Engineer: The target is a DinB family protein from Bacteroidota: MDNRITHWQSRLDRVSRSVEDEFGKLDVSSLNWKPNAEAWSIGQNLDHLITLNRTYFPILEATLAGTQSLPWTARLKPIRKFFGRMILKSVLPDRKRKIKTFVVWEPTESSLPESIVQRFLDHQKELWVRLETVLPLLDSGKVIPSPASGVIVYNLEDFFEIVVTHEERHLNQAREVLALHQQEAVGA

The starting design is a 66-residue minibinder: SMAEEEFQEALREFREVARESVREIDNNPDLSPEEKARAKREVFEPFAILQRQFERYDEEEEALNQ

Predicted complex (target, then binder):
């Protein structure tokens, strides 16, 4: 088994187990709790991941079919390397500074149902199935465009690392929300 | 600010990448002049996206400091 694939799979599995173990028994009020009006709840962090990951599914399908449209600049290795690195830096889990997401990926619901945790766990199964379909292409030089803008392009290998790292970032954000919620409950 | 420094470093790196890319486009014998112009626009369009993200971030920092 390729070490890269094993590492990505184990990291996504750890995210799924952590979400289930840490958030799976929370009530609706806790899942929707926010430390302030501008912050995201635990549920919104999960919804964001589902929404963002699903915007890639048509791109993965087209890439697999050989029909994905790419800008001419996708041929340029310096372009692909720059954006792969830039996007990865933007999703690192320990980044303290808030970075605005593109509007298309902002949470659309202010109140999410208790089932959001199960929806995320179901999504994680679908996500891995979709990622598996393109694994044979890892070393073929395939290029992925961002759903936010088709002129932002990076290698398929970088796409995998970005997806996994992004999930770890939002797990960390949701954990911080839970910790703050628990501190407020003690002080009450 | 560290945010501004990080953004300016990304812009410098992007400009270097863009220069390399423009040279490769200009030196490509298989591209017509029109195709070269289009390819160069595709190099620089992401730069405009990055610059707009910085402008939004800078406006928020100014509002917080008001």
């Amino acid at each position: 088994m390729d070490n890269r694939i094993t590492h990505w799979q184990s990291r996504l599995d750890r995210v799924s187990r952590s979400v289930e173990d840490e958030f799976g028994k929370l009530d609706v009020s806790s899942l929707n709790w926010k430390p302030n009006a501008e912050a995201w709840s635990i549920g919104q962090n999960l919804d964001h991941l589902i929404t963002l990951n699903r915007t890639y599914f048509p791109i993965l399908e087209a890439t697999l079919a050989g029909t994905q449209s790419l800008p001419w600049t996708a041929r340029l290795k310096p372009i692909r390397k720059f954006f792969g690195r830039m996007i990865l830096k933007s999703v690192l889990p320990d980044r303290k500074r808030k970075i605005k997401t593109f509007v298309v990926w902002e949470p659309t619901e202010s109140s999410l149902p208790e089932s959001i945790v199960q929806r995320f766990l179901d999504h994680q199964k679908e996500l891995w199935v979709r990622l598996e379909t393109v694994l044979p292409l890892l070393d073929s030089g395939k290029v992925i465009p961002s759903p936010a803008s088709g002129v932002i392009v990076y290698n398929l290998e970088d796409f995998f690392e970005i997806v996994v790292t992004h999930e770890e970032r939002h797990l960390n954000q949701a954990r911080e929300v839970l910790a703050l919620h628990q501190q407020e409950a003690v002080g009450a | 600010s560290m945010a501004e420094e990080e953004f300016q470093e990304a812009l410098r790196e992007f400009r270097e990448v863009a220069r390399e890319s423009v040279r490769e486009i200009d030196n490509n014998p298989d591209l017509s002049p029109e195709e070269k112009a289009r390819a160069k626009r595709e190099v620089f369009e992401p730069f405009a996206i990055l610059q707009r993200q910085f402008e939004r971030y800078d406006e928020e920092e100014e509002a917080l400091n008001q």

How does it sit?

Analyst: Every structure and binding outcome here is a computed prediction, with no experiment behind it. The binder's first two helices cover a hydrophobic stretch of the target: F14 meets target F82 and F83, L50 meets target M86, and I25, L31 and A39 gather around target W72. Binder E6, E13 and E60 form salt bridges with target R95, R85 and K100, respectively.

Engineer: I'm tempted to drop S1G+E20D+Y57L. Would I miss a better binder?

Analyst: Yes, it is predicted to bind better and becomes the template. Binder positions 1 and 20 make no lasting contact before or after. In the third helix, Y57 hydrogen-bonds to target R97, whereas leucine only grazes target K98, I99 and K100. That bond seems dispensable, but the contacts don't explain the gain.

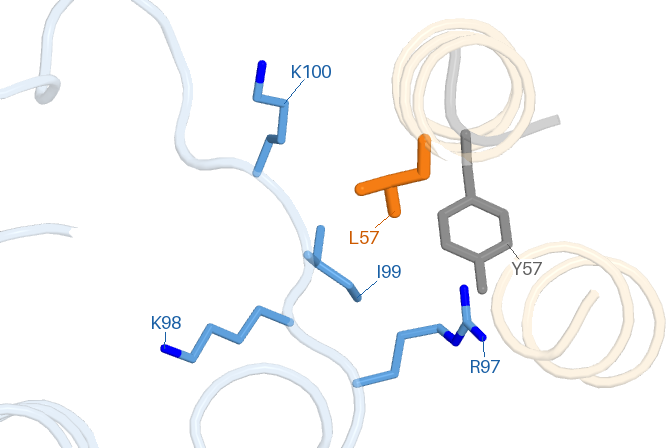
Y57L is shown near target R97 through K100, with the old side chain gray, the new one orange and target residues blue. Only one of the repeated predictions is pictured each time, with dashes for its possible hydrogen bonds; the text follows the consensus of the predictions, so the two can differ.

Engineer: Does E13V+L31F+L57V bind less or more avidly than the template?

Analyst: Far less avidly, by prediction, with no reliable placement. Valine cannot keep E13's salt bridge to target R85, and phenylalanine adds bulk in the loop beside target W72. Either could matter, as could shortening L57.

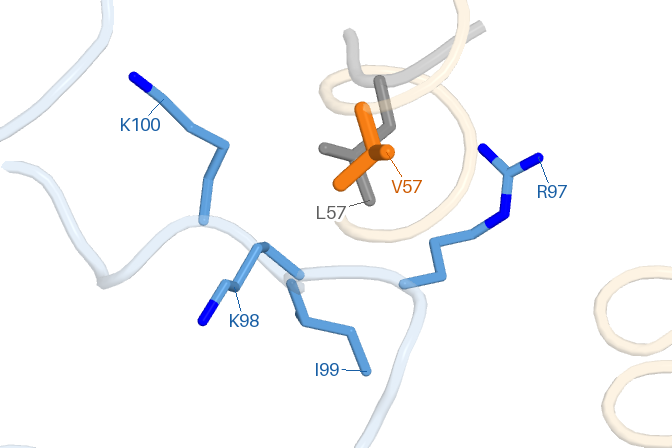
L57V is shown beside target R97, K98, I99 and K100.

Engineer: Is binding lower or higher after E24H+E42L+L57M?

Analyst: Predicted binding is much lower, and the docking is uncertain. E24 lies against target L76, while E42 hydrogen-bonds to the backbone of target W72. Leucine's side chain cannot make that bond, a plausible cause, though the substitutions aren't separated.

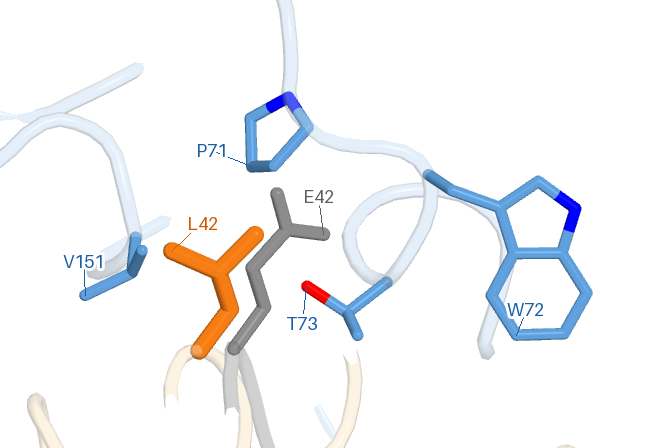
E42L is shown with target P71, W72, T73 and V151.

Engineer: Would E24N+I49F+R56M lose grip on the target?

Analyst: Yes, its modelled grip loosens greatly, leaving no trustworthy arrangement. Removing R56's positive charge near target K100 sounds helpful. But phenylalanine may crowd I49's place against target F102 and I152, and asparagine may not reach target L76.

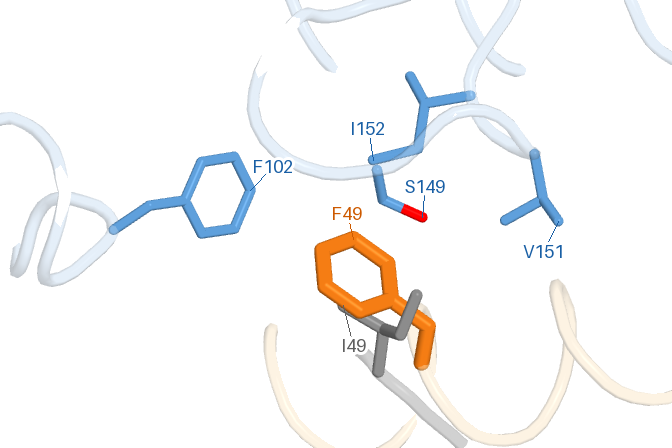
I49F is shown with target F102, S149, V151 and I152.

Engineer: Is M2L+L50V+E61S favourable or unfavourable?

Analyst: Strongly unfavourable in the prediction, which finds no dependable fit. M2 only skims target R97, but serine gives up E61's salt bridge to that arginine. Valine may also be too short to replace L50 against target F83 and M86.

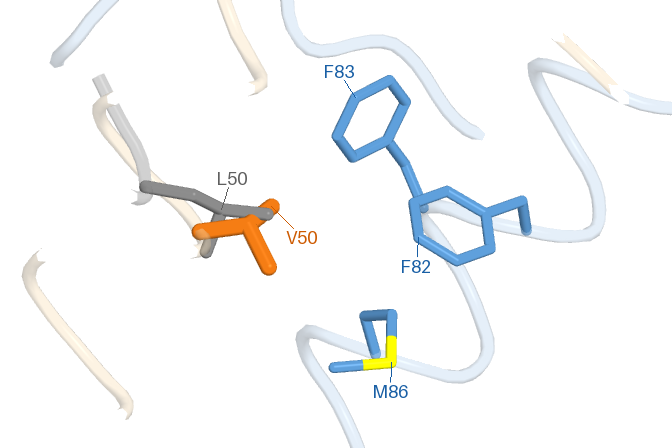
L50V is shown with target F82, F83 and M86.

Engineer: If I drop F7M, am I missing a better binder?

Analyst: Yes, keep it; predicted binding improves, making it the new template. F7, in the first helix, has no persistent target contact. Methionine brushes target M86 and the binder shifts. So light a touch explains little, but the flexible side chain may let the helices settle better.

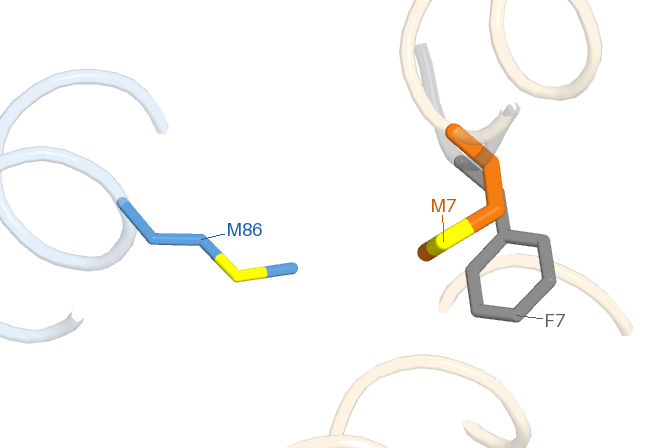
F7M is shown beside target M86.

Engineer: Is E13R+F54I+L57D a more or less avid binder?

Analyst: Much less avid, as computed, and it cannot be placed with confidence. Arginine puts a positive charge where E13 pairs with target R85. The other substitutions alter F54's contact with target M86 and I99, and L57's with target R97, so repulsion is only one suspect.

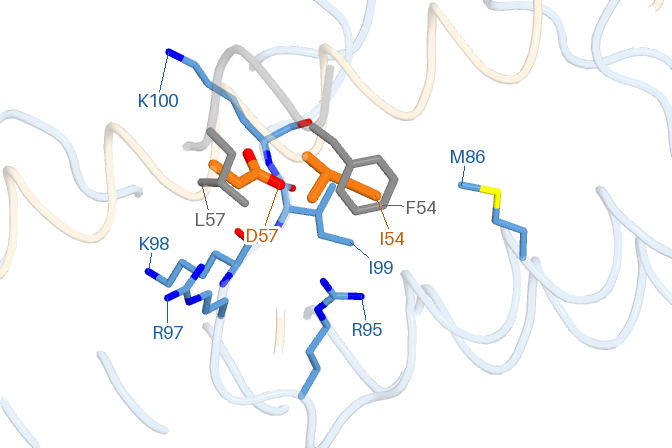
L57D and F54I are shown near target M86, R97 and I99.

Engineer: Does V17I+E42Q lower or raise binding?

Analyst: It raises predicted binding, and both substitutions join the template. In the first helix, isoleucine keeps valine's contacts with target P78 and I79 and adds F82. In the second, glutamine preserves glutamate's contacts with target P71 and T73 and its bond to the W72 backbone, without the charge. The binder shifts, and its E24 leaves target L76. Fuller packing or the neutral side chain could be responsible.

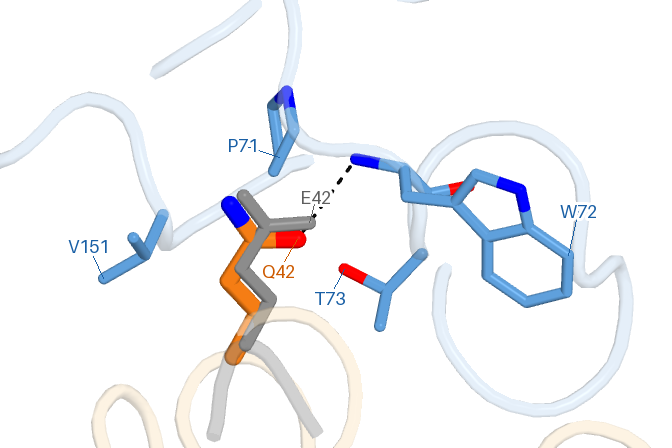
E42Q is shown with target P71, W72, T73 and V151.

Engineer: Would N28S loosen the grip?

Analyst: No, the expected grip is about the same, so the template stays. Either side chain at this loop position only grazes target W72. Binder E24 regains target L76 without evident benefit.

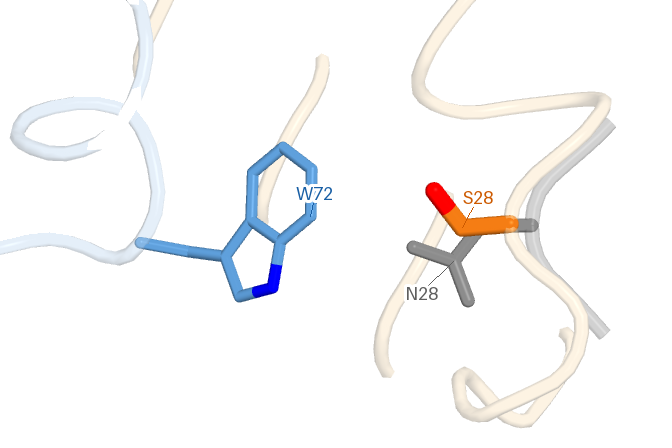
N28S is shown beside target W72.

Engineer: State whether A3T+P46A+L64A is favourable.

Analyst: It looks neutral in the prediction and isn't adopted. Alanine keeps P46's contacts with target F83 and V151 but loses I152. T3 meets target K96, and position 64 stays clear. Binder G1 gains backbone hydrogen bonds to target K89 and L92, while binder F47 leaves target F82 and F83. Gains and losses may cancel.

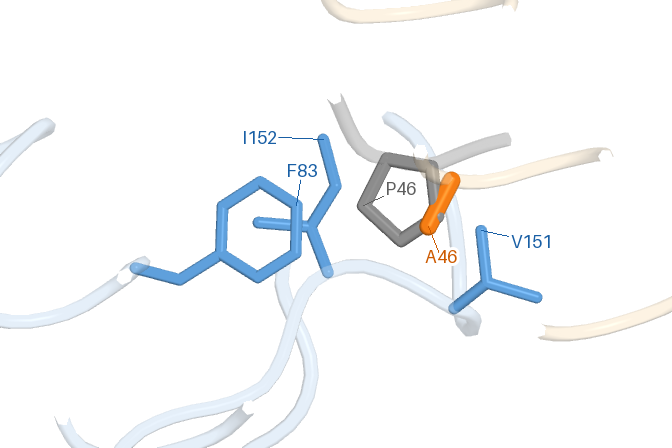
P46A is shown with target F83, V151 and I152.

Engineer: Would dropping A39L+P46K cost me a better binder?

Analyst: No, drop it; predicted binding falls sharply, with no credible docking. Both small residues in the second helix grow. Leucine may crowd target W72, and lysine brings a charge among hydrophobic target F83, V151 and I152.

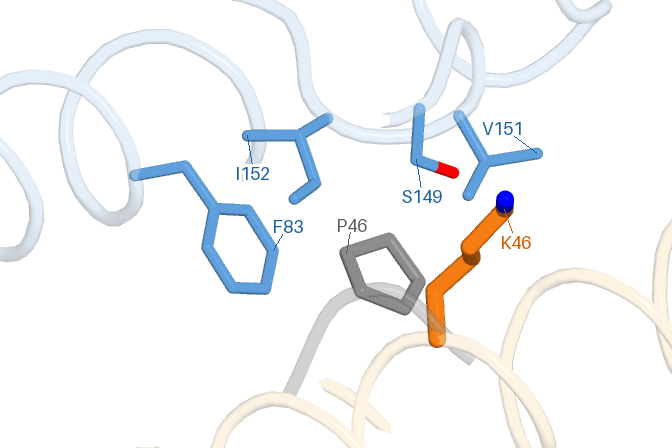
P46K, laid onto the template's pose, is shown with target F83, V151 and I152.

Engineer: Does I17L bind less or more avidly?

Analyst: Less avidly, in the model. Leucine keeps target F82 but loses P78 and I79, although binder V43 picks up target T73. Valine and isoleucine both branch next to the backbone and reach that lost pair, so shape probably matters here.

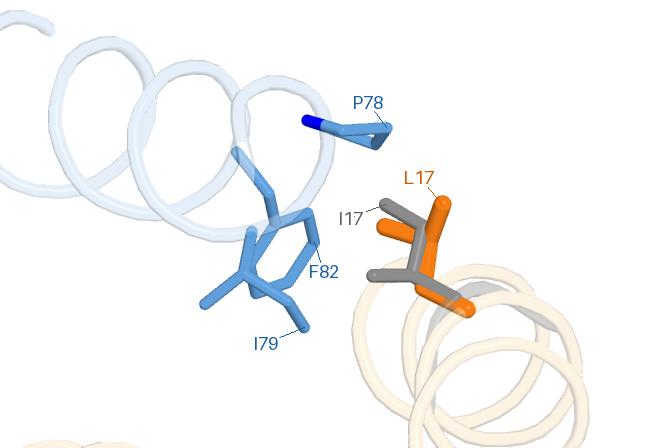
I17L is shown with target P78, I79 and F82.

Engineer: Is binding lower or higher with A10K?

Analyst: Far lower, computationally. Alanine lightly touches target F82 from the first helix. Lysine instead sits near target K89, where like charges probably repel, and binder L50 loses target I87.

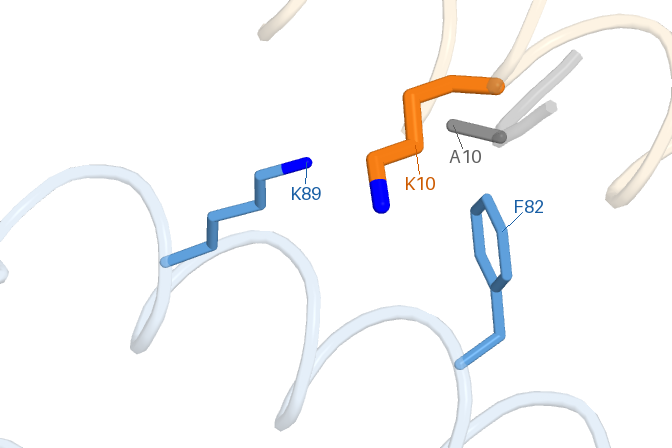
A10K is shown with target F82 and K89.

Engineer: Would Q42V lose grip?

Analyst: Yes, the predicted grip is far looser. The hydrogen bond to the backbone of target W72 disappears, and the binder sits differently, with valine against target T73, I79 and F83. Since glutamate and glutamine both make that bond, it probably helps hold the binder in register.

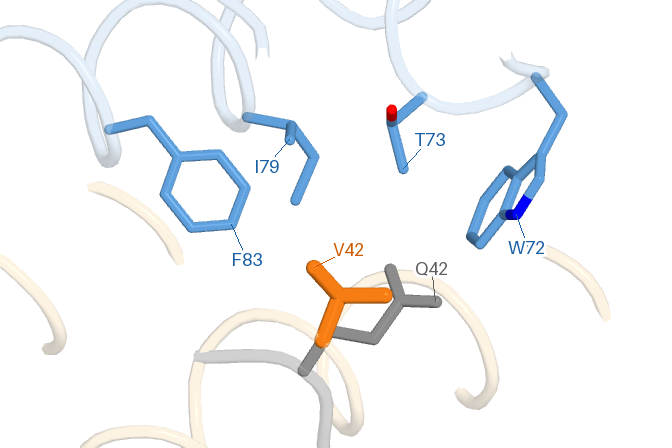
Q42V is shown with target W72, T73, I79 and F83, with the old binder laid onto the new pose.

Engineer: Is A3T+R12E+P46A favourable or unfavourable?

Analyst: Neither; predicted binding is about level, and the template stands. Position 3 still skims target R95, and position 12 stays off the interface. A46 again loses target I152, and binder F47 loses target F82 and F83. As the binder shifts, its M2, A10 and Q42 gain target K89, F82 and V151, respectively, perhaps compensating.

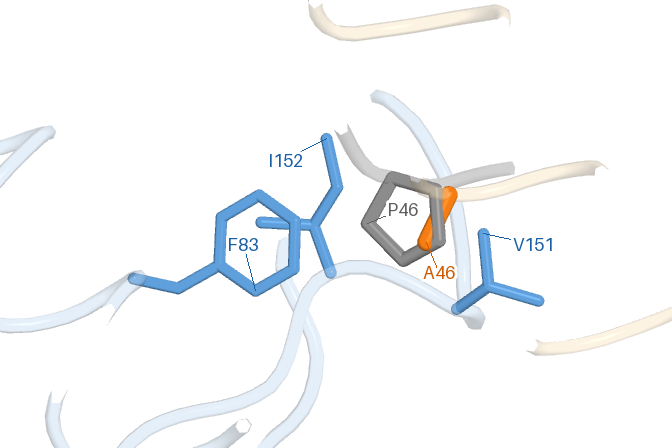
P46A is shown among target F83, V151 and I152.

Engineer: Suppose I drop I17F+L31G. Do I miss a better binder?

Analyst: No, expected binding declines steeply and the placement becomes unreliable. An aromatic ring may not fit I17's spot against target P78, I79 and F82, while glycine removes L31's side chain from target W72.

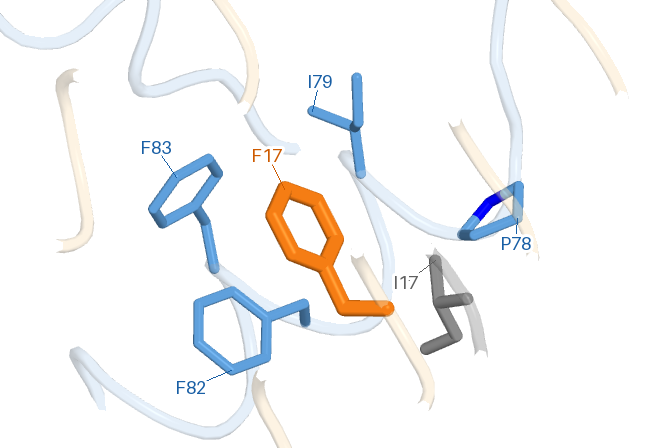
I17F is shown with target P78, I79, F82 and F83.

Engineer: Does A10V+F14W+L50S bind less or more avidly?

Analyst: Far less avidly, by prediction, with no convincing fit. Valine and tryptophan add bulk beside target F82. Small, polar serine replaces a leucine touching target F83, M86, I87 and I152. Crowding and lost packing are both plausible.

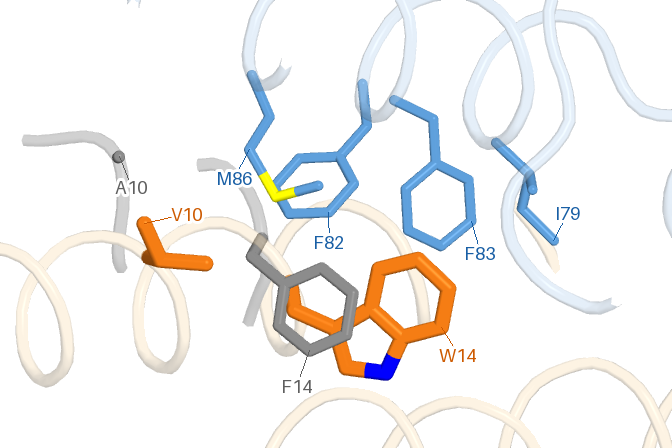
F14W and A10V are shown with target I79, F82, F83 and M86.

Engineer: Which design is best overall?

Analyst: The template carrying S1G+F7M+V17I+E20D+E42Q+Y57L, which has a confidently modelled interface and is predicted to bind far better than the start: GMAEEEMQEALREFREIARDSVREIDNNPDLSPEEKARAKRQVFEPFAILQRQFERLDEEEEALNQ

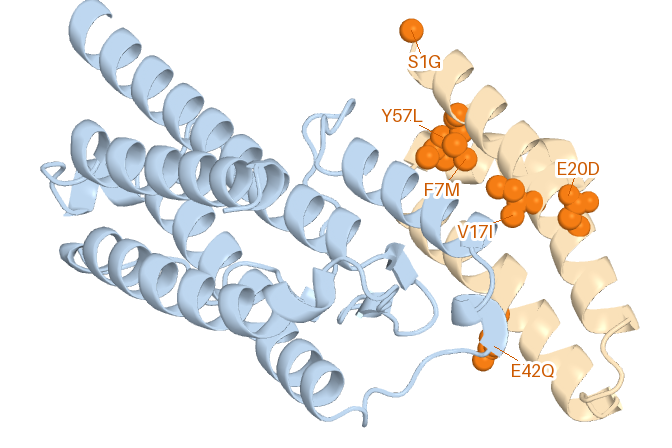
The final complex shows the target in pale blue, the binder in pale orange and side chains differing from the start as orange spheres.

Engineer: What does this target want from a binder?

Analyst: The predictions favour closely fitted hydrophobic side chains. Binder F14, I17, F47, L50 and F54 cover the target's helical face from P78 to I87, and I25, L31 and A39 surround target W72. Binder P46 and I49 meet the target's loop at I152, with alanine tolerated at 46.

They also favour methionine over phenylalanine at binder position 7, isoleucine over leucine at 17, and a side chain at 42, such as glutamine, that can hydrogen-bond to the backbone of target W72. Glutamates at 6 and 13 complement target R95 and R85.

Avoid lysine at binder position 10 and valine at 42. Positive charge at 13 or 46, extra bulk at 14, 17, 39 or 49, and smaller residues at 31 or 50 also look risky, though those appear only alongside other substitutions.